# An antibody Fv against a mycobacterial YopX domain protein

The starting design was an antibody Fv that sat across strands, loops and a short helix of a YopX protein domain-containing protein from Mycobacteriaceae. All structures and binding effects described here came from computation rather than measurement.

Target sequence: MMADSHLSMFVSNAWRERLGWDTMTSEQQETLAAYGLAMFRQGSDAARSSVRCDDIDKVKYEGRLVILEDGSRWEVDSFDVSTVDMWNADDKIAIIDGVMYNLTDADHADVSEED

Starting design: VH: EVQLVESGGGLVQPGRSLRLSCAASGFIVGERTMHWVRQAPGKGLEWVSGIKSNSDITGYADSVKGRFTISRDNAKNSLYLQMNSLRAEDTALYYCAKNVDDKSYRGSFMDVWGQGTMVTVSS VL: DIQMTQSPSSVSASVGDRVTITCRATQGIYKGLAWYQQKPGKAPKLLIYAISKLHSGVPSRFSGSGSGTDFTLTISSLQPEDFATYYCQQSFNPPVTFGGGTKVEIK

Backbone model:
Amino acid sequence: MMADSHLSMFVSNAWRERLGWDTMTSEQQETLAAYGLAMFRQGSDAARSSVRCDDIDKVKYEGRLVILEDGSRWEVDSFDVSTVDMWNADDKIAIIDGVMYNLTDADHADVSEED
Amino acid sequence: EVQLVESGGGLVQPGRSLRLSCAASGFIVGERTMHWVRQAPGKGLEWVSGIKSNSDITGYADSVKGRFTISRDNAKNSLYLQMNSLRAEDTALYYCAKNVDDKSYRGSFMDVWGQGTMVTVSS
Amino acid sequence: DIQMTQSPSSVSASVGDRVTITCRATQGIYKGLAWYQQKPGKAPKLLIYAISKLHSGVPSRFSGSGSGTDFTLTISSLQPEDFATYYCQQSFNPPVTFGGGTKVEIK
């Protein structure tokens, strides 16, 4: 399992430029990567406690709207409509940070909750 | 300030290729759904292509499918349109456009547009 | 693919008039409807998205309504700066499509 200092491999070119990455010593780069991993682990722990899980009640408008068993309504991103149109009632889902993961089909779609 | 600046247009012969660029400022291009929309002289708007935020999922108009490729480079904060096998009917002003940043609605709604770059395909 | 039909193709109106433009989709598009204004030589400007949501900085004389396949843009009191071509656009799914446009001319 990857840990610690190898997180520097995932620092994007855009972020490297913003951080002045190439002007840092190797020790500074490793310290920043370790901090990034710590923050990622804290974020992952918080996200686990905020996961919403439910089953699909119905998919409407050919994949544009998902209604869950708890009655909540979720608008599907227009680029994901054809994917969600293939989802079925009783599929198990988890919602994390605006992404609906279909645990039955191993798919996902961007969503926003309707009031 | 959010801005989009297109470049790379010009006069080309049918069958040739051209690459359009769109430089974005004031937002991170990879975090927004981005679009190319064209307008032939004296005609209406035609959506050409889009690329979904935070992904590589793309869409194309039927008239350009297989010939045009949308892409982006997050390090350069830029959007591109590679146009191959150009035809006279591709002659148009090509706009780059940014999707709204309103998480309450999940549609392609283009709030910031560039000035456009002109592509003329003529023998 | 979803086709969008606008009517009328043009309208002549006086300052202060109420102008109504309609747009019809070939299938239901849920909330995936936007309206754009375009003046000659300029890029389009977003007026309304998600049927009725007024975009930031757009005057309140513009409003949108409709559902299913039928949608309306209304300008409650036409101003000289509203002289332009207006487009509807569906965003239910790709490919995104626009209506043919409605040119609003001042008498």

Numbering is sequential along each chain, and residues without a heavy-chain or light-chain label belong to the target.

Heavy-chain Thr33, Lys52 and Ile57 and light-chain Pro94 surrounded the target's Phe79. Heavy-chain Lys52 also formed salt bridges with Asp80 and Asp110, while heavy-chain Arg106 lay along Glu75 to Asp77. Light-chain Tyr30 and Phe92 rested against Tyr61 and Arg64, and light-chain Lys31 paired with Glu114.

## The residues facing Glu75

Heavy-chain R106G was predicted to bind about as well as the starting design, which remained the running best. Arginine's packing and its salt bridge to Asp77 disappeared, but glycine kept a backbone hydrogen bond to Glu75 and added one to Ser78. Heavy-chain His35 and Ser104 also gained contacts with Phe79 and Ser112, respectively, which may have offset the loss.

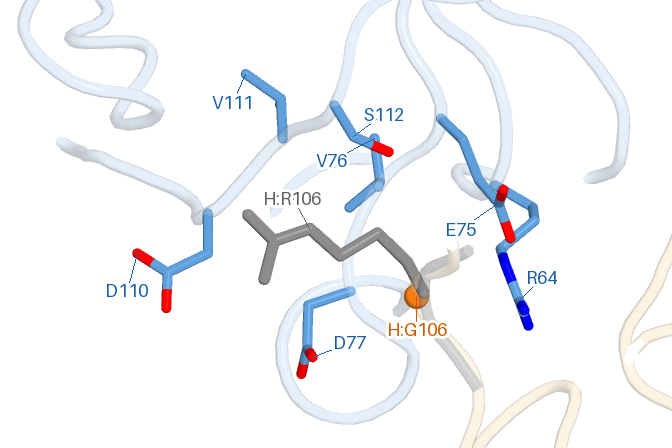
Heavy-chain R106G near Glu75, Asp77 and Asp110, with the old side chain in gray, the new residue in orange and target residues in blue. Throughout, dashed lines are the polar contacts of just the one model drawn; some don't hold up in repeat predictions, and the text doesn't count them.

Light-chain Y30E was strongly disfavored by the calculation. Tyrosine had lain against Tyr61, Arg64, Leu65 and Glu75 and hydrogen-bonded to Glu114, whereas the variant could not be placed reliably. Losing the ring and bringing a negative charge near two glutamates probably both hurt.

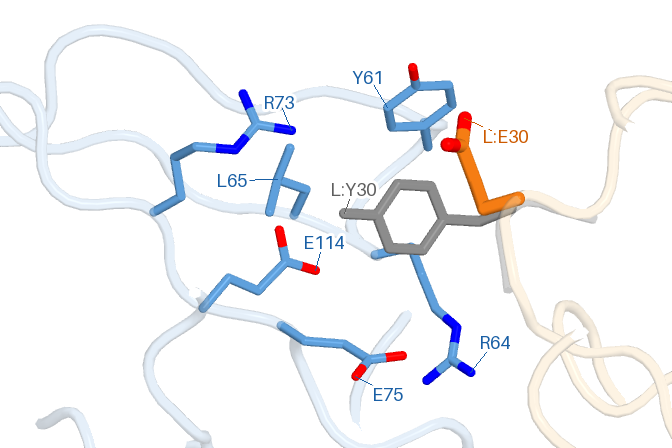
Light-chain Y30E, overlaid on the earlier pose, with Tyr61, Arg64, Glu75 and Glu114.

## The heavy-chain rim

Heavy-chain T58D left predicted affinity essentially unchanged and was not kept. Both side chains only grazed Phe79, suggesting that little depended on this position, although heavy-chain Lys52 lost its packing against Asp77.

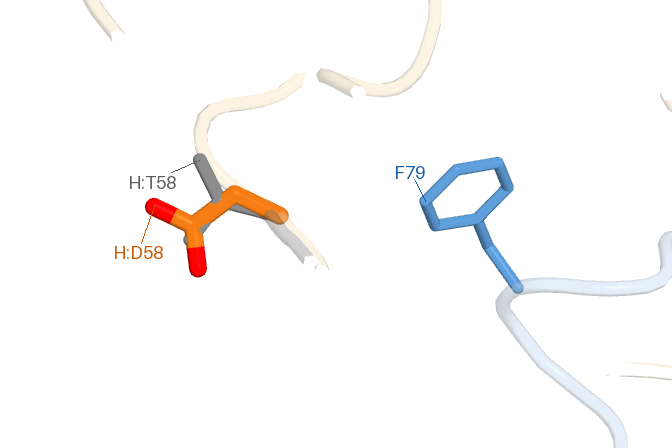
Heavy-chain T58D beside Phe79.

The calculation was indifferent to heavy-chain Y105K, so the running best stood. Tyrosine had brushed Glu75 and Ser112, and lysine brushed only Ser112, finding no acidic partner for its charge. Elsewhere, light-chain Phe92 lost contact with Val81.

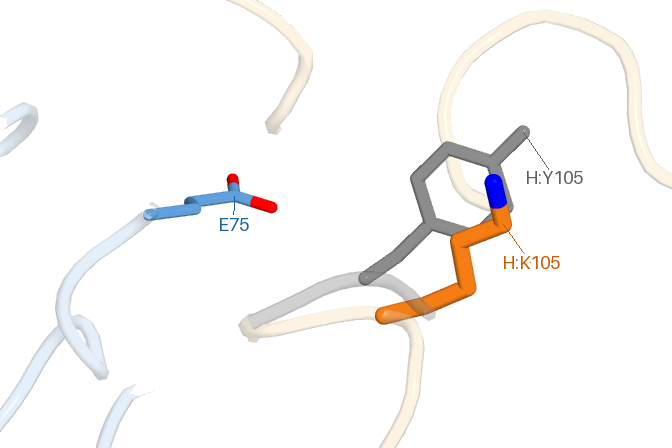
Heavy-chain Y105K beside Glu75.

## CDR-L3 and the surroundings of Phe79

Light-chain F92L was predicted to bind better and became the running best. Phenylalanine had touched Tyr61, Arg64 and Val81; leucine packed only against Arg64 but also hydrogen-bonded to it through the backbone. Heavy-chain His35 gained packing with Phe79, heavy-chain Ser104 a backbone hydrogen bond to Ser112, and light-chain Lys31 packing with Glu114, while heavy-chain Lys52 stopped packing against Asp110. The smaller side chain may have let the Fv settle more comfortably.

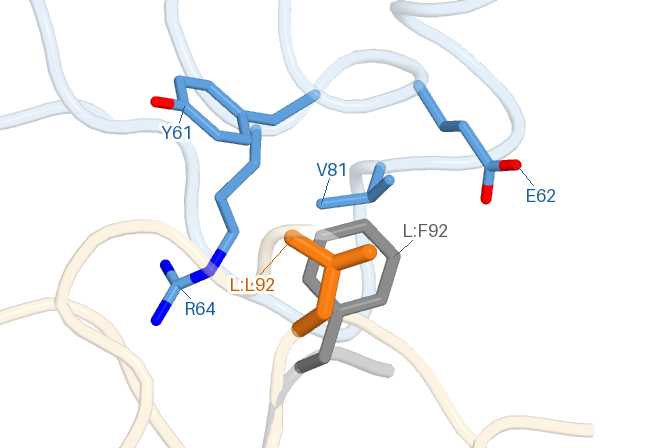
Light-chain F92L among Tyr61, Glu62, Arg64 and Val81.

Heavy-chain H35Q with light-chain L92Y and N93D was expected to reduce affinity greatly. The replaced residues had contacted Phe79, Arg64 and Val81, respectively, and no dependable binding geometry emerged for the variant. Restored aromatic bulk or an extra negative charge could have contributed, but no single mutation could be blamed.

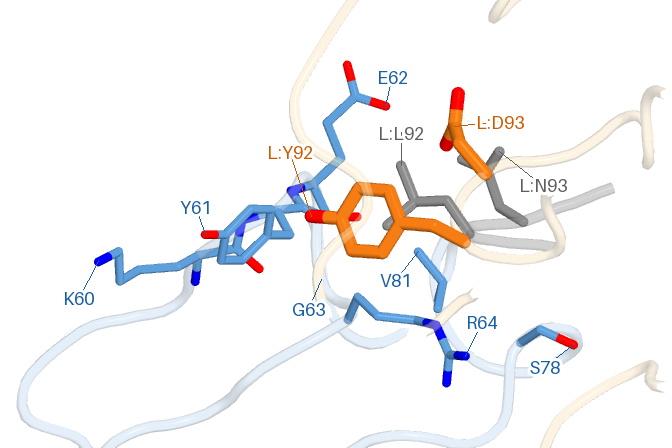
Light-chain L92Y and N93D, overlaid on the earlier pose, with Tyr61, Glu62, Arg64 and Val81.

Combining heavy-chain K52R with light-chain L92I and P94K was predicted to destabilize the complex severely, and the running best stayed. The original residues had supplied the salt bridges to Asp80 and Asp110, contacts with Arg64, and packing against Phe79. The variant's placement was uncertain, so any explanation is tentative: arginine preserves charge but changes shape, isoleucine branches nearer the backbone, and lysine replaces a rigid nonpolar ring with a flexible charged chain.

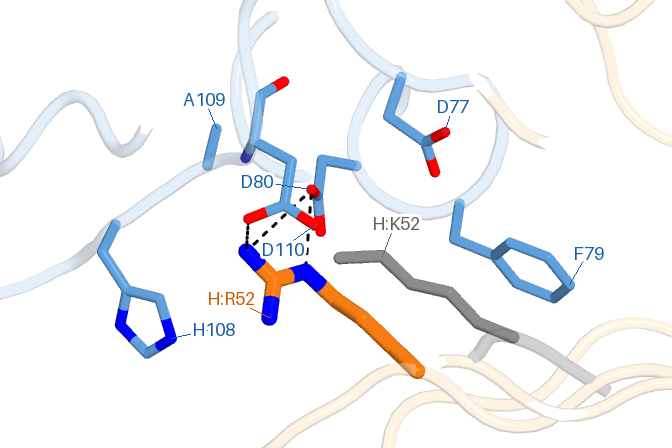
Heavy-chain K52R near Asp77, Phe79, Asp80 and Asp110.

## CDR-L1 and CDR-H3

Light-chain Q27K was neither favored nor disfavored by the calculation and was not carried forward. A hydrogen bond to Glu62 became a salt bridge with added packing. The cost of pulling water away from both charges may have cancelled the benefit of pairing them.

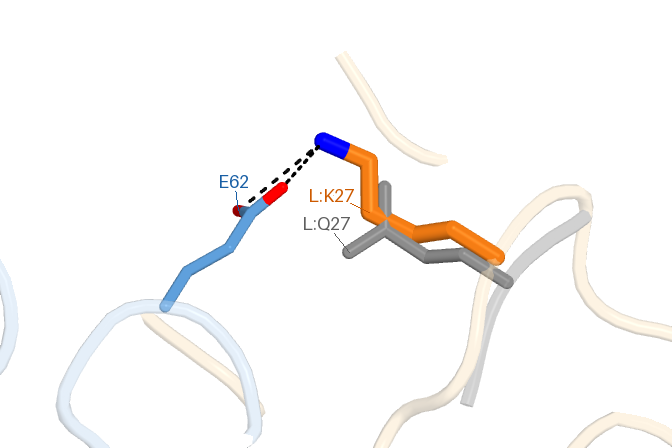
Light-chain Q27K beside Glu62.

With light-chain Y30D, the Fv was predicted to bind far worse. Of tyrosine's broad contacts, aspartate retained only Tyr61, and it put a negative charge near Glu114 where there had been a hydrogen bond. Light-chain Lys31 also lost its salt bridge and packing with Glu114. Both acidic replacements thus fared badly here, consistent with lost packing and charge repulsion.

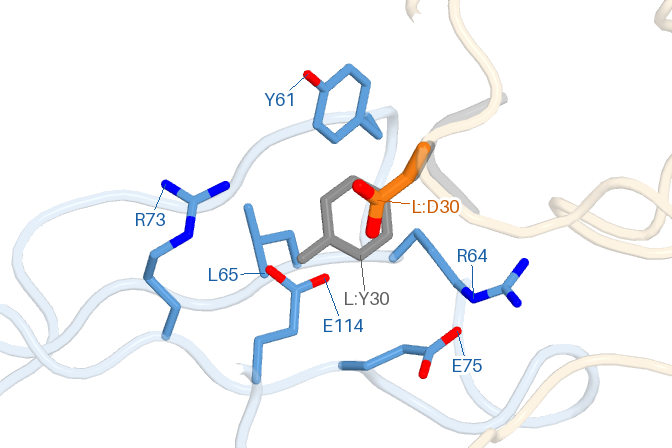
Light-chain Y30D among Tyr61, Arg64, Leu65, Glu75 and Glu114.

Heavy-chain R106K with light-chain G28E and G32S was expected to enhance affinity, and all three entered the running best. Lysine stayed along Glu75 to Asp77, trading arginine's Asp110 contact and hydrogen bond to the Val111 backbone for packing against Ser112 and a backbone hydrogen bond with Ser78. Where the glycines had scarcely reached the target, light-chain Glu28 now leaned on Tyr61 and light-chain Ser32 hydrogen-bonded to Arg64.

Light-chain Asn93 gained a hydrogen bond to Glu62, heavy-chain Ser108 lost one to Ser78, and light-chain Tyr30 shifted some packing from Arg64 to Glu114. Filling the space beside the glycines plausibly helped, but the mutations' separate contributions remained unknown.

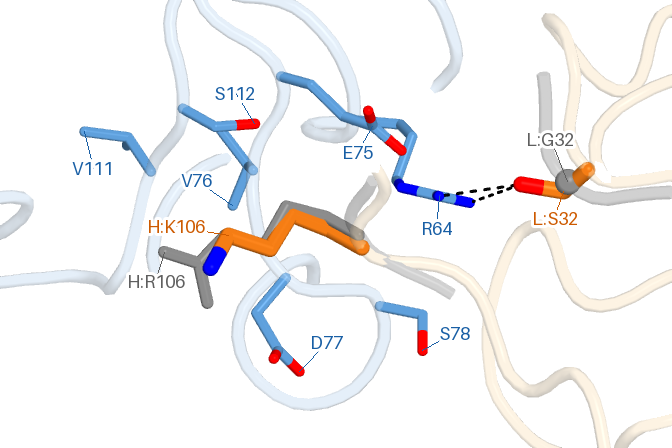
Heavy-chain R106K and light-chain G32S with Arg64, Glu75, Asp77, Ser78 and Ser112.

The calculation heavily disfavored heavy-chain K52Y combined with light-chain E28F and K31Y. These mutations replaced the glutamate touching Tyr61 and removed the lysines paired with Asp80, Asp110 and Glu114. No trustworthy complex was obtained, possibly because neutral rings could not stand in for those salt bridges.

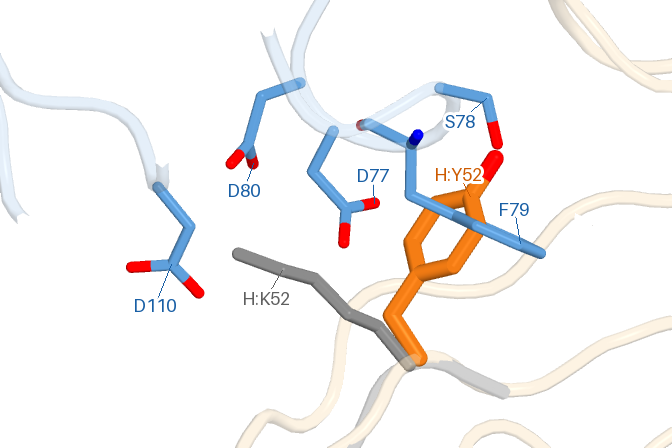
Heavy-chain K52Y, overlaid on the earlier pose, with Asp77, Phe79, Asp80 and Asp110.

## The heavy chain at the target helix

Heavy-chain K52F, G59Y and S108I together were predicted to bind much worse, leaving the running best unchanged. Lysine's salt bridges to Asp80 and Asp110 were again removed, and bulkier residues replaced a glycine and a serine that had only skimmed Phe79. Lost charge pairing or crowding might explain the result, but the modelled arrangement was too uncertain to tell.

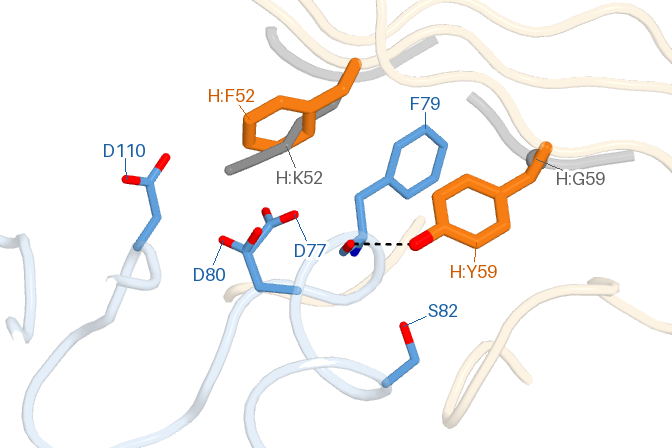
Heavy-chain K52F and G59Y near Asp77, Phe79, Asp80 and Asp110.

## Along CDR-L3

Light-chain P95V was predicted to stabilize the complex and joined the running best. Neither proline nor valine made steady contact with the target, so direct contacts did not explain the gain. Light-chain Pro94 gained packing with Ser78 and light-chain Tyr30 regained it with Arg64, while light-chain Asn93 let go of Glu62 and Val81. Releasing proline's backbone constraint may have allowed the loop to adjust.

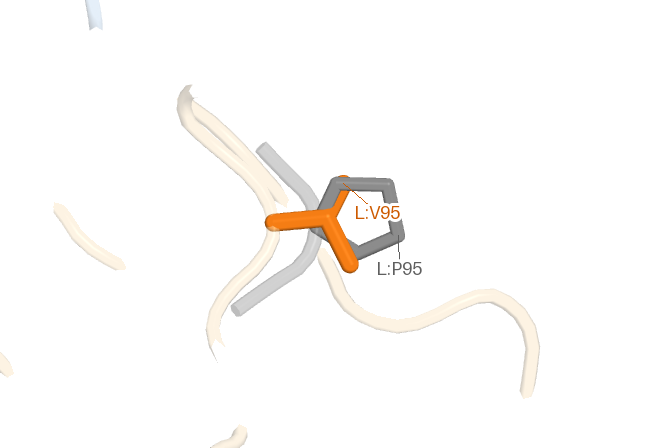
Light-chain P95V, with no target residue close enough to be drawn.

Light-chain S91N made no appreciable difference to predicted binding and was not adopted. Both residues hydrogen-bonded to Arg64 through their backbone, which probably explains why the side-chain change mattered little.

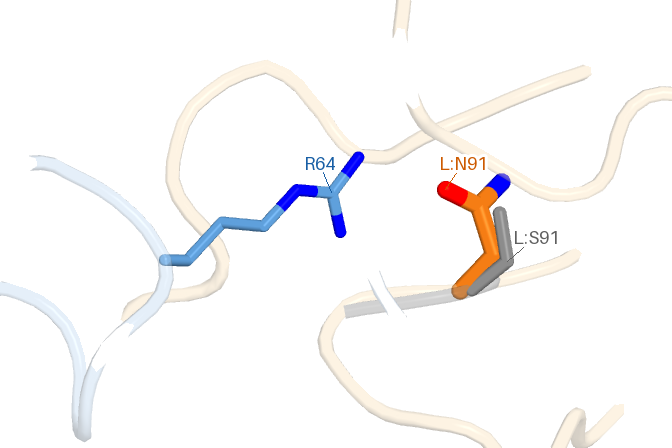
Light-chain S91N beside Arg64.

## The whole interface

The best design overall carried heavy-chain R106K and light-chain G28E, G32S, F92L and P95V. It was predicted to bind far better than the starting design, with a confidently modelled interface.

Final design: VH: EVQLVESGGGLVQPGRSLRLSCAASGFIVGERTMHWVRQAPGKGLEWVSGIKSNSDITGYADSVKGRFTISRDNAKNSLYLQMNSLRAEDTALYYCAKNVDDKSYKGSFMDVWGQGTMVTVSS VL: DIQMTQSPSSVSASVGDRVTITCRATQEIYKSLAWYQQKPGKAPKLLIYAISKLHSGVPSRFSGSGSGTDFTLTISSLQPEDFATYYCQQSLNPVVTFGGGTKVEIK

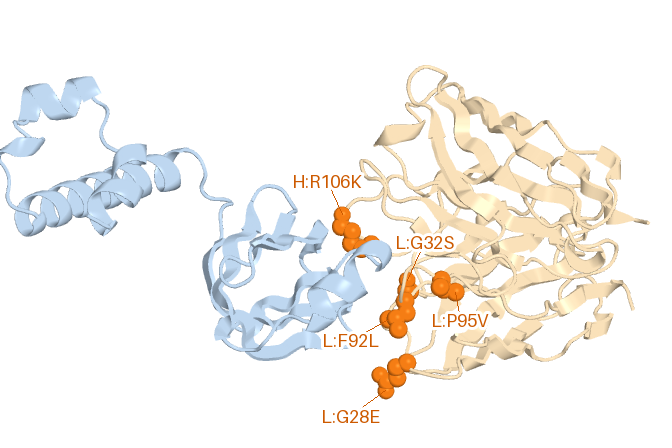
The final complex, with the target in pale blue, the binder in pale orange and side chains that differ from the start as orange spheres.

The predictions favored positive side chains facing the target's acidic patches: heavy-chain Lys52 at Asp80 and Asp110, and light-chain Lys31 at Glu114, although these were only ever replaced alongside other mutations. The clearest preference was for light-chain Tyr30, whose ring spanned Tyr61, Arg64, Leu65 and Glu75. Heavy-chain Thr33 and Ile57 and light-chain Pro94 supplied the packing around Phe79.

Near Arg64, the calculation preferred leucine to phenylalanine at light-chain 92, and farther along that loop, valine to proline at 95. Light-chain Glu28, the small polar light-chain Ser32 and heavy-chain Lys106 were favored as a set. Backbone hydrogen bonds persisted at heavy-chain 106 and light-chain 91 with every side chain tried.

The predictions argued against acidic residues at light-chain 30 and against combinations that exchanged the salt-bridging lysines for aromatic rings. Adding charge alone at heavy-chain 58 or 105, or at light-chain 27, brought no expected gain in affinity.